# Substitutions in a minibinder against a bacterial short-chain dehydrogenase

The target is a bacterial short-chain alcohol dehydrogenase-like protein. Its site combines an exposed strand, several loops and a helix bearing aromatic and charged side chains.

Target sequence: MVKDLFSVENKVVCISGSSRGLGKAIAQGFAERGAKVIISSWDREELENTRQEFNSCGLAVESVVLDVQNRADCQRFVSTALEQHGTLDVTICNAGTDIIKPAEQYAENEWDKILDINLRGYYFCAQFAAQHMLSVGCGSIIMTSSIAGSAGIPGLAPYAASKGGINQLVRTMAVEWAQRGVRVNAVAPGYIENIMADVRFDAEDPYQQRVVTFTPMGRRGTVDEFLGAYLFLASDASSYVTGEILYVDGGYHAA

Starting minibinder, 63 residues: SPKRKDTITDEEYKKLIRSHFKFGLGFEFDIEIDEDDPEFRRIFLDWFDARYDRMARRLGIID

The structures and binding effects here are all model predictions, not experimental findings. Each step modifies the parent, meaning the best design so far.

## The binder's strand and second helix

Step 1 changes binder Glu32 to Asp and Phe48 to Glu, and predicted affinity roughly matches the parent's. Asp32 keeps the backbone pairing with target Ile100 but loses the pairing with Asp98 and the salt bridge to Lys113. Glu48 gives up target Val211 and forms a salt bridge with Arg210, as does binder Asp49. Gains may offset losses, and neither substitution is kept.

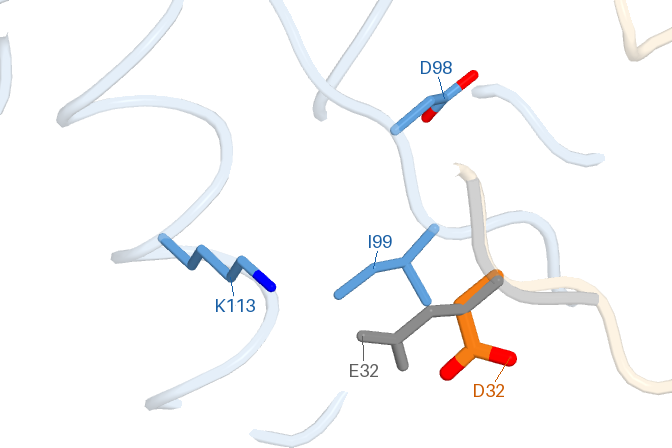
Binder Glu32 to Asp beside target Asp98, Ile99 and Lys113, with the old side chain gray, the new one orange and target residues blue. These views use one predicted model apiece and draw its polar contacts as dashes; some don't hold up in repeat predictions, and the text doesn't count them.

When binder Asp49 goes to Gly in step 2, binding should persist about unchanged. Neither residue holds a steady contact with the target here, and the parent stays.

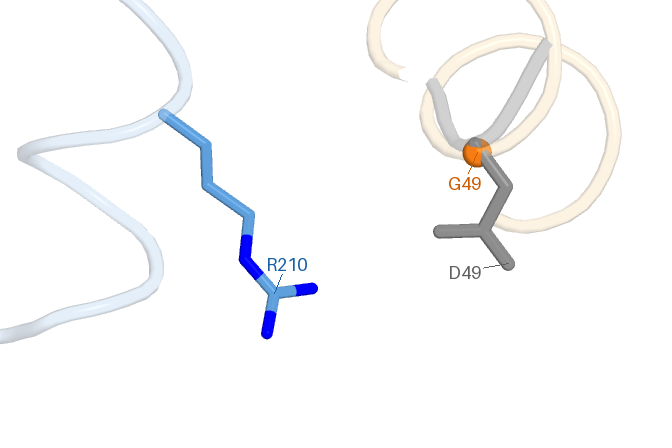
Binder Asp49 to Gly, with target Arg210.

## The loop before the strand

In step 3, binder Glu28 to Tyr appears in the model to bind no better or worse. Glutamate lies against target Gly17, Ser41 and Trp42, while tyrosine meets Ala95 and Gly96 instead. The trade seems even and is not adopted.

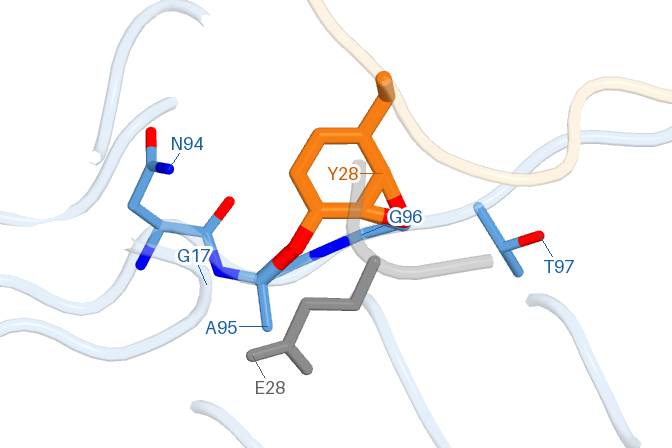
Binder Glu28 to Tyr near target Gly17, Ala95 and Gly96, with the old binder laid onto the new pose.

Step 4 combines binder Lys3 to Pro with Glu28 to Asn, and computed affinity stays level. Position 3 only grazes the target either way. Asn28 retains target Gly17 but lets go of Ser41 and Trp42, suggesting those contacts are dispensable. Both substitutions are set aside.

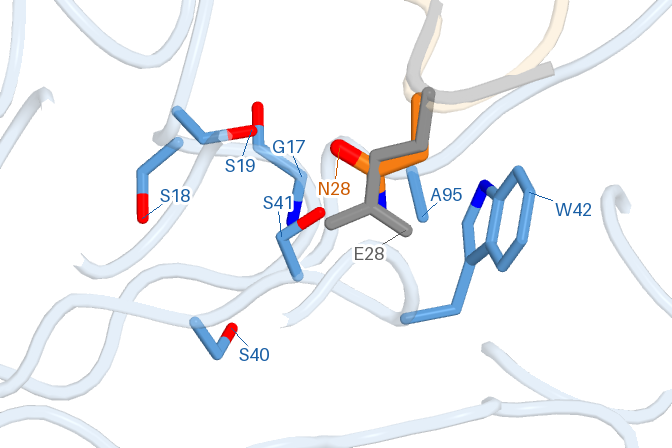
Binder Glu28 to Asn, with target Gly17, Ser41 and Trp42.

With binder Glu28 to Leu and Phe29 to Pro in step 5, binding is expected to hold steady. Leu28 settles against target Gly96, Thr97 and Tyr159. Pro29 meets target Arg20 and Met196, whereas phenylalanine touches Trp42, Thr97 and Ile117. This loop apparently has several comparable arrangements, and the parent is retained.

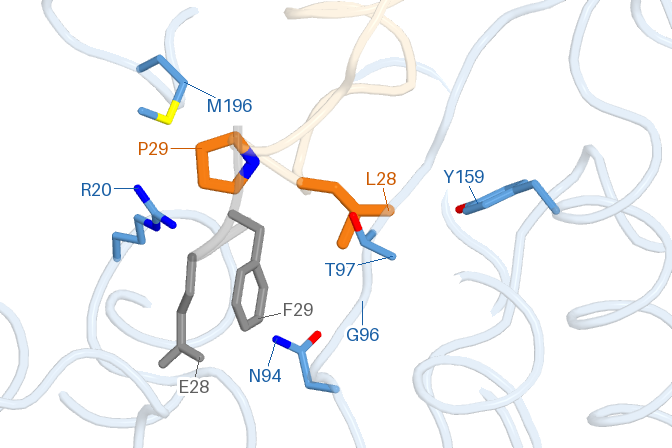
Binder Glu28 to Leu and Phe29 to Pro near target Arg20, Tyr159 and Met196, with the old binder overlaid on the new pose.

## The first helix and the binder's loops

Step 6, binder Phe23 to Ile, leaves modelled binding neither better nor worse. The ring only brushes target Ile192, while isoleucine rests against Val199 and Arg220. That added packing brings no clear benefit and is not kept.

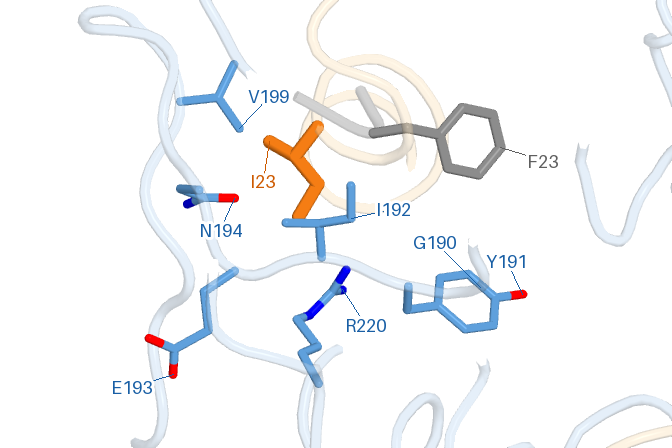
Binder Phe23 to Ile, with target Ile192, Val199 and Arg220.

Step 7 changes binder Arg4 to Val and Phe23 to Ser, and predicted affinity rises. Val4 lies against target Tyr207 and Arg210, where arginine has no stable contact. Ser23 pairs its backbone with target Ile192 and hydrogen-bonds to Arg220, and binder Thr7 gains hydrogen bonds to target Tyr207. A small polar residue at 23 may let the backbones approach, while valine may avoid repulsion from target Arg210. Both carry forward, with their contributions unresolved.

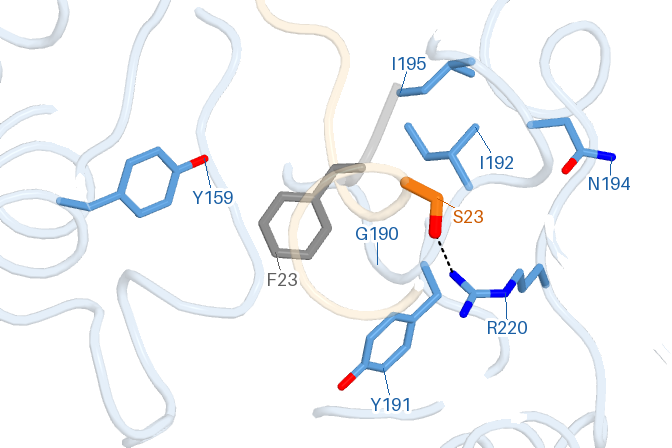
Binder Phe23 to Ser, with target Tyr191, Ile192 and Arg220.

When binder Asp37 becomes Asn in step 8, binding is expected to strengthen. Aspartate hardly reaches target Pro102 and Gln105, but asparagine sits against the proline and hydrogen-bonds to the glutamine. Nearby, binder Asp34 gains backbone pairing with target Ile100 and contact with Lys101. The neutral amide can donate a hydrogen bond, which may help seat this loop. Asn37 joins the parent.

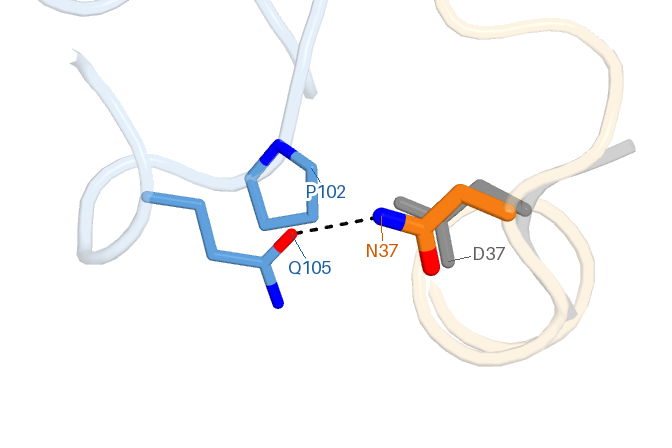
Binder Asp37 to Asn, with target Pro102 and Gln105.

In step 9, binder Gly24 to Leu appears to improve binding in the model. Glycine just skims target Ile195, whereas leucine nestles among Ile147, Ile153 and Tyr191. Covering that hydrophobic patch probably helps, as may leucine's greater preference for helices. Binder Lys15 also gains salt bridges to target Asp202 and Asp205. Leu24 carries forward.

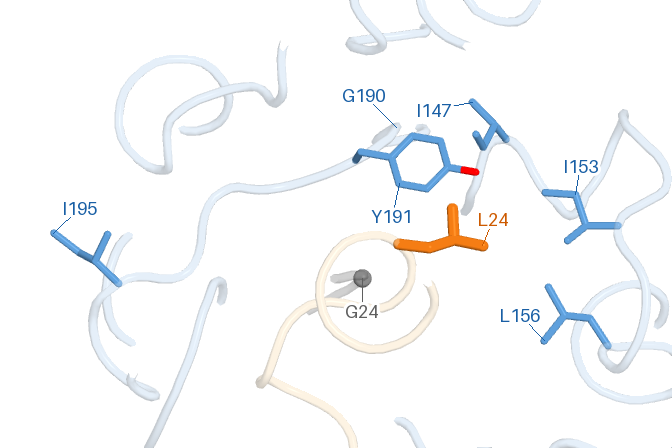
Binder Gly24 to Leu, with target Ile147, Ile153 and Tyr191.

Step 10 pairs binder Ser1 to Glu with Phe27 to Tyr, and computed affinity is about the parent's. Both original residues make only glancing contact. Glu1 forms a salt bridge with target Arg210, and Tyr27 touches target Gly96 and hydrogen-bonds to Tyr159. These additions do not explain the flat result, and neither is kept.

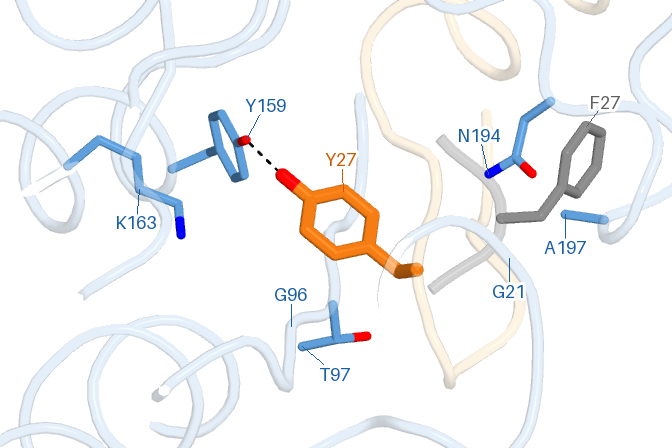
Binder Phe27 to Tyr, with target Gly96, Tyr159 and Lys163.

## The strand pairing and the first helix

With binder Asp30 to Thr in step 11, binding should remain much the same. Threonine keeps a backbone hydrogen bond to target Thr97 but loses the Arg20 salt bridge and Asp98 pairing. The contacts do not show why this costs so little. Asp30 stays.

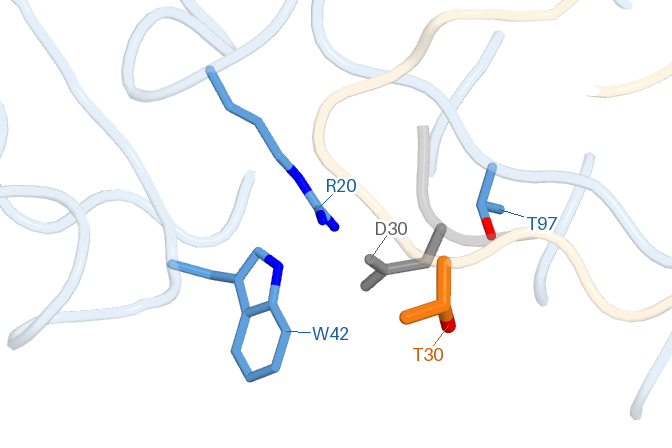
Binder Asp30 to Thr, with target Arg20, Trp42 and Thr97.

Step 12, binder Thr7 to Trp with Leu24 to Asn, leaves the design worse at binding in the model. Trp7 adds packing against target Pro206 and Tyr207, but Asn24 loses leucine's hold on target Ile147, Ile153 and Tyr191. Binder Lys15 also loses its salt bridges. A polar amide plausibly suits that hydrophobic patch poorly, although tryptophan could share the blame. Both are discarded.

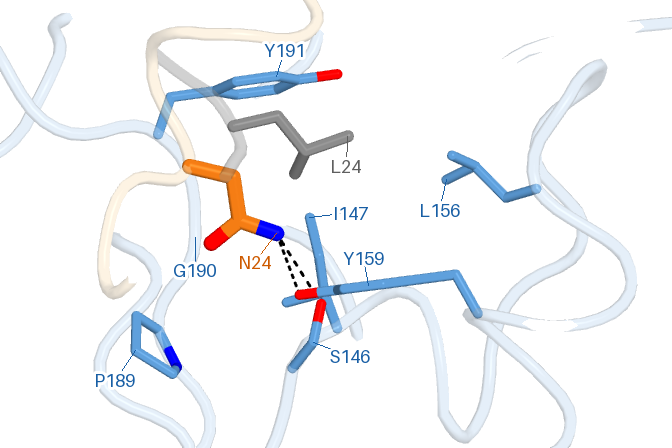
Binder Leu24 to Asn, with target Ser146, Ile147 and Tyr191.

Step 13 changes binder Ser19 to Asp and Glu32 to Ile, with predicted affinity essentially level. Position 19 trades a hydrogen bond to target Arg220 for one to Gln208. Ile32 preserves contact with target Ile99 and pairing with Asp98 and Ile100, consistent with an interaction made largely through the backbone. The parent stands.

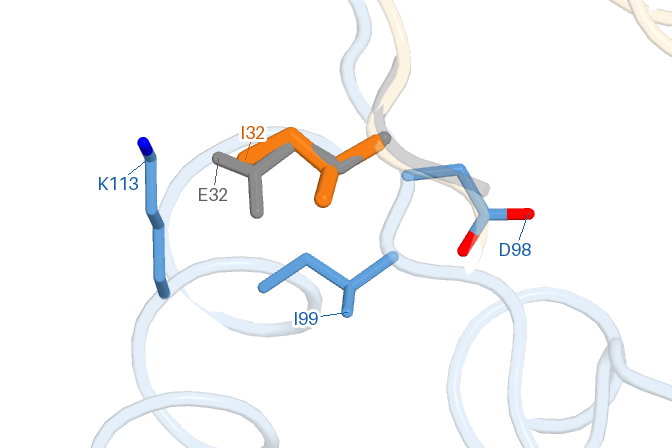
Binder Glu32 to Ile, with target Asp98, Ile99 and Lys113.

## The central loop and both helices

When step 14 applies binder Phe29 to Glu and Arg51 to Glu, binding is predicted to strengthen. In this parent, Phe29 only grazes target Arg20 and Gly96. Glu29 makes backbone hydrogen bonds to both and touches target Gly17. Glu51 stays against target Phe214 but loses arginine's hydrogen bond to that backbone and its contact with Tyr252. Binder Phe27 also gains packing against target Thr144 and Phe226, so a better-seated loop may contribute. Both substitutions carry forward, and neither can be credited alone.

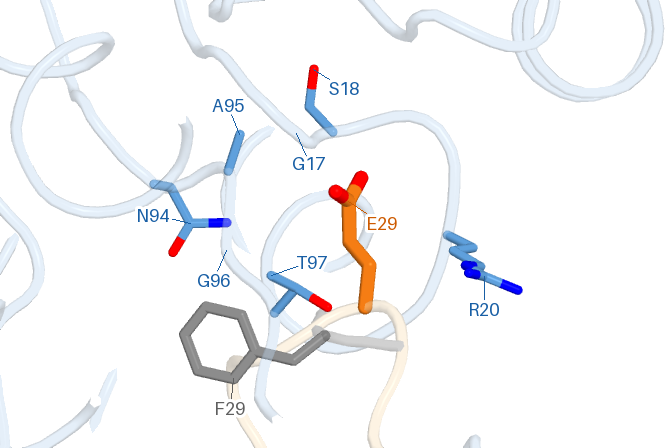
Binder Phe29 to Glu, with target Gly17, Arg20 and Gly96.

In step 15, binder Glu12 to Met seems to make no real difference to modelled binding. Methionine still leans on target Tyr207 without glutamate's hydrogen bond, suggesting that packing suffices here. Glu12 remains.

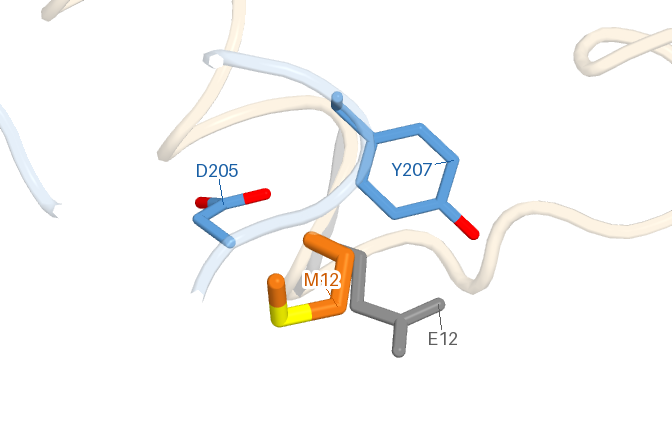
Binder Glu12 to Met, with target Asp205 and Tyr207.

Step 16 combines binder Lys15 to Tyr with Asp30 to Gln, and computed affinity is close to the parent's. Tyr15 exchanges salt bridges to target Asp202 and Asp205 for a hydrogen bond to Gln208. Gln30 loses the bridge to target Arg20 but keeps its backbone bonds. These charge pairs look replaceable, though neither substitution is adopted.

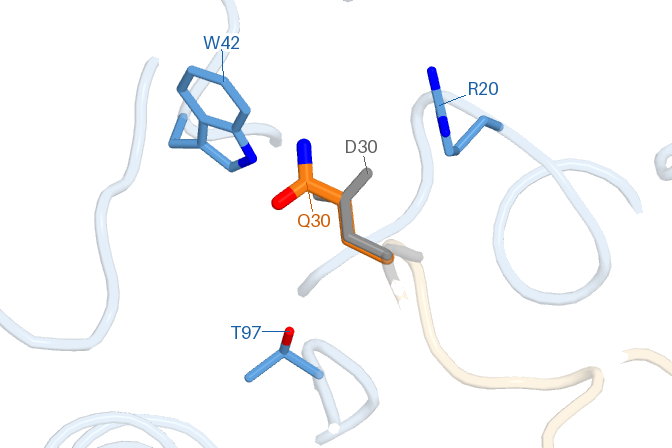
Binder Asp30 to Gln, with target Arg20, Trp42 and Thr97.

When binder Phe48 alone goes to Glu in step 17, binding is expected to weaken. The ring spans target Arg210, Val211 and Phe214, whereas glutamate forms a salt bridge to Arg210 and keeps Phe214 but loses Val211. Binder His20 also loses target Val211. Reduced hydrophobic packing is a plausible cause, but the cost seems to depend on context, since the same substitution is tolerated alongside Asp32 in step 1. Phe48 stays.

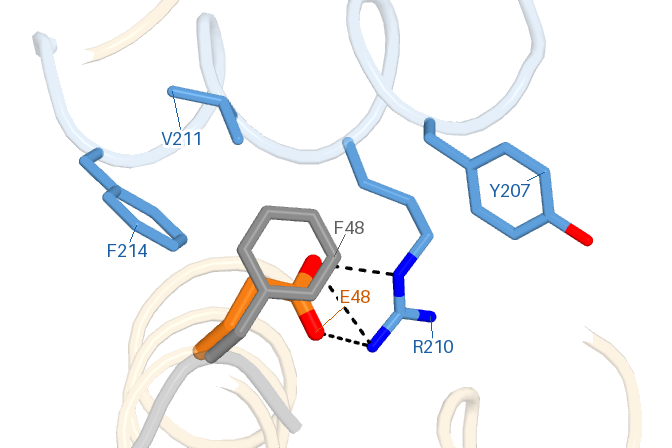
Binder Phe48 to Glu, with target Arg210, Val211 and Phe214.

## The whole interface

The best design comes from step 14 and is predicted to bind far better than the start. It carries Arg4 to Val, Phe23 to Ser, Gly24 to Leu, Phe29 to Glu, Asp37 to Asn and Arg51 to Glu.

Its sequence: SPKVKDTITDEEYKKLIRSHFKSLLGFEEDIEIDEDNPEFRRIFLDWFDAEYDRMARRLGIID

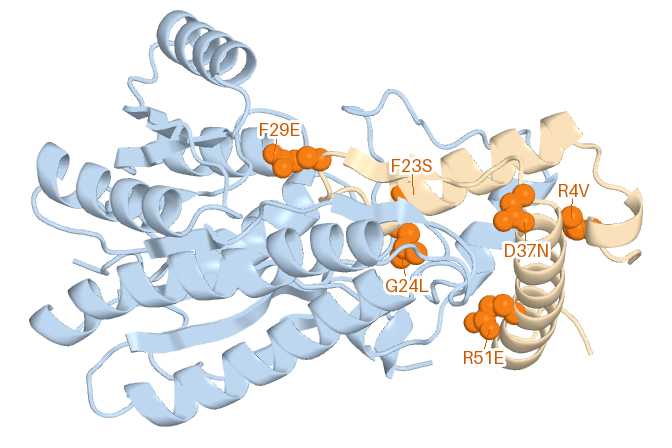
The final complex, with the target pale blue, the binder pale orange and side chains that differ from the start as orange spheres.

The predictions favor hydrophobic side chains at binder positions 24 and 48: leucine against target Ile147, Ile153 and Tyr191, and phenylalanine against Val211 and Phe214. Binder Phe21, Phe40 and Trp47 supply further nonpolar contact, although no step tests them.

They also favor backbone pairing from binder positions 30 to 34 along target Asp98 to Ile100, followed by a neutral amide at binder 37 facing target Gln105. Binder Val4 with the small, polar Ser23, and Glu29 with Glu51, are supported only as pairs.

Binder positions 12, 28, 30 and 32 tolerate the alternatives tried, and extra salt bridges do not reliably raise predicted affinity. In this final setting, the predictions argue against glycine and probably asparagine at binder 24, and against acidic side chains at 37 and 48.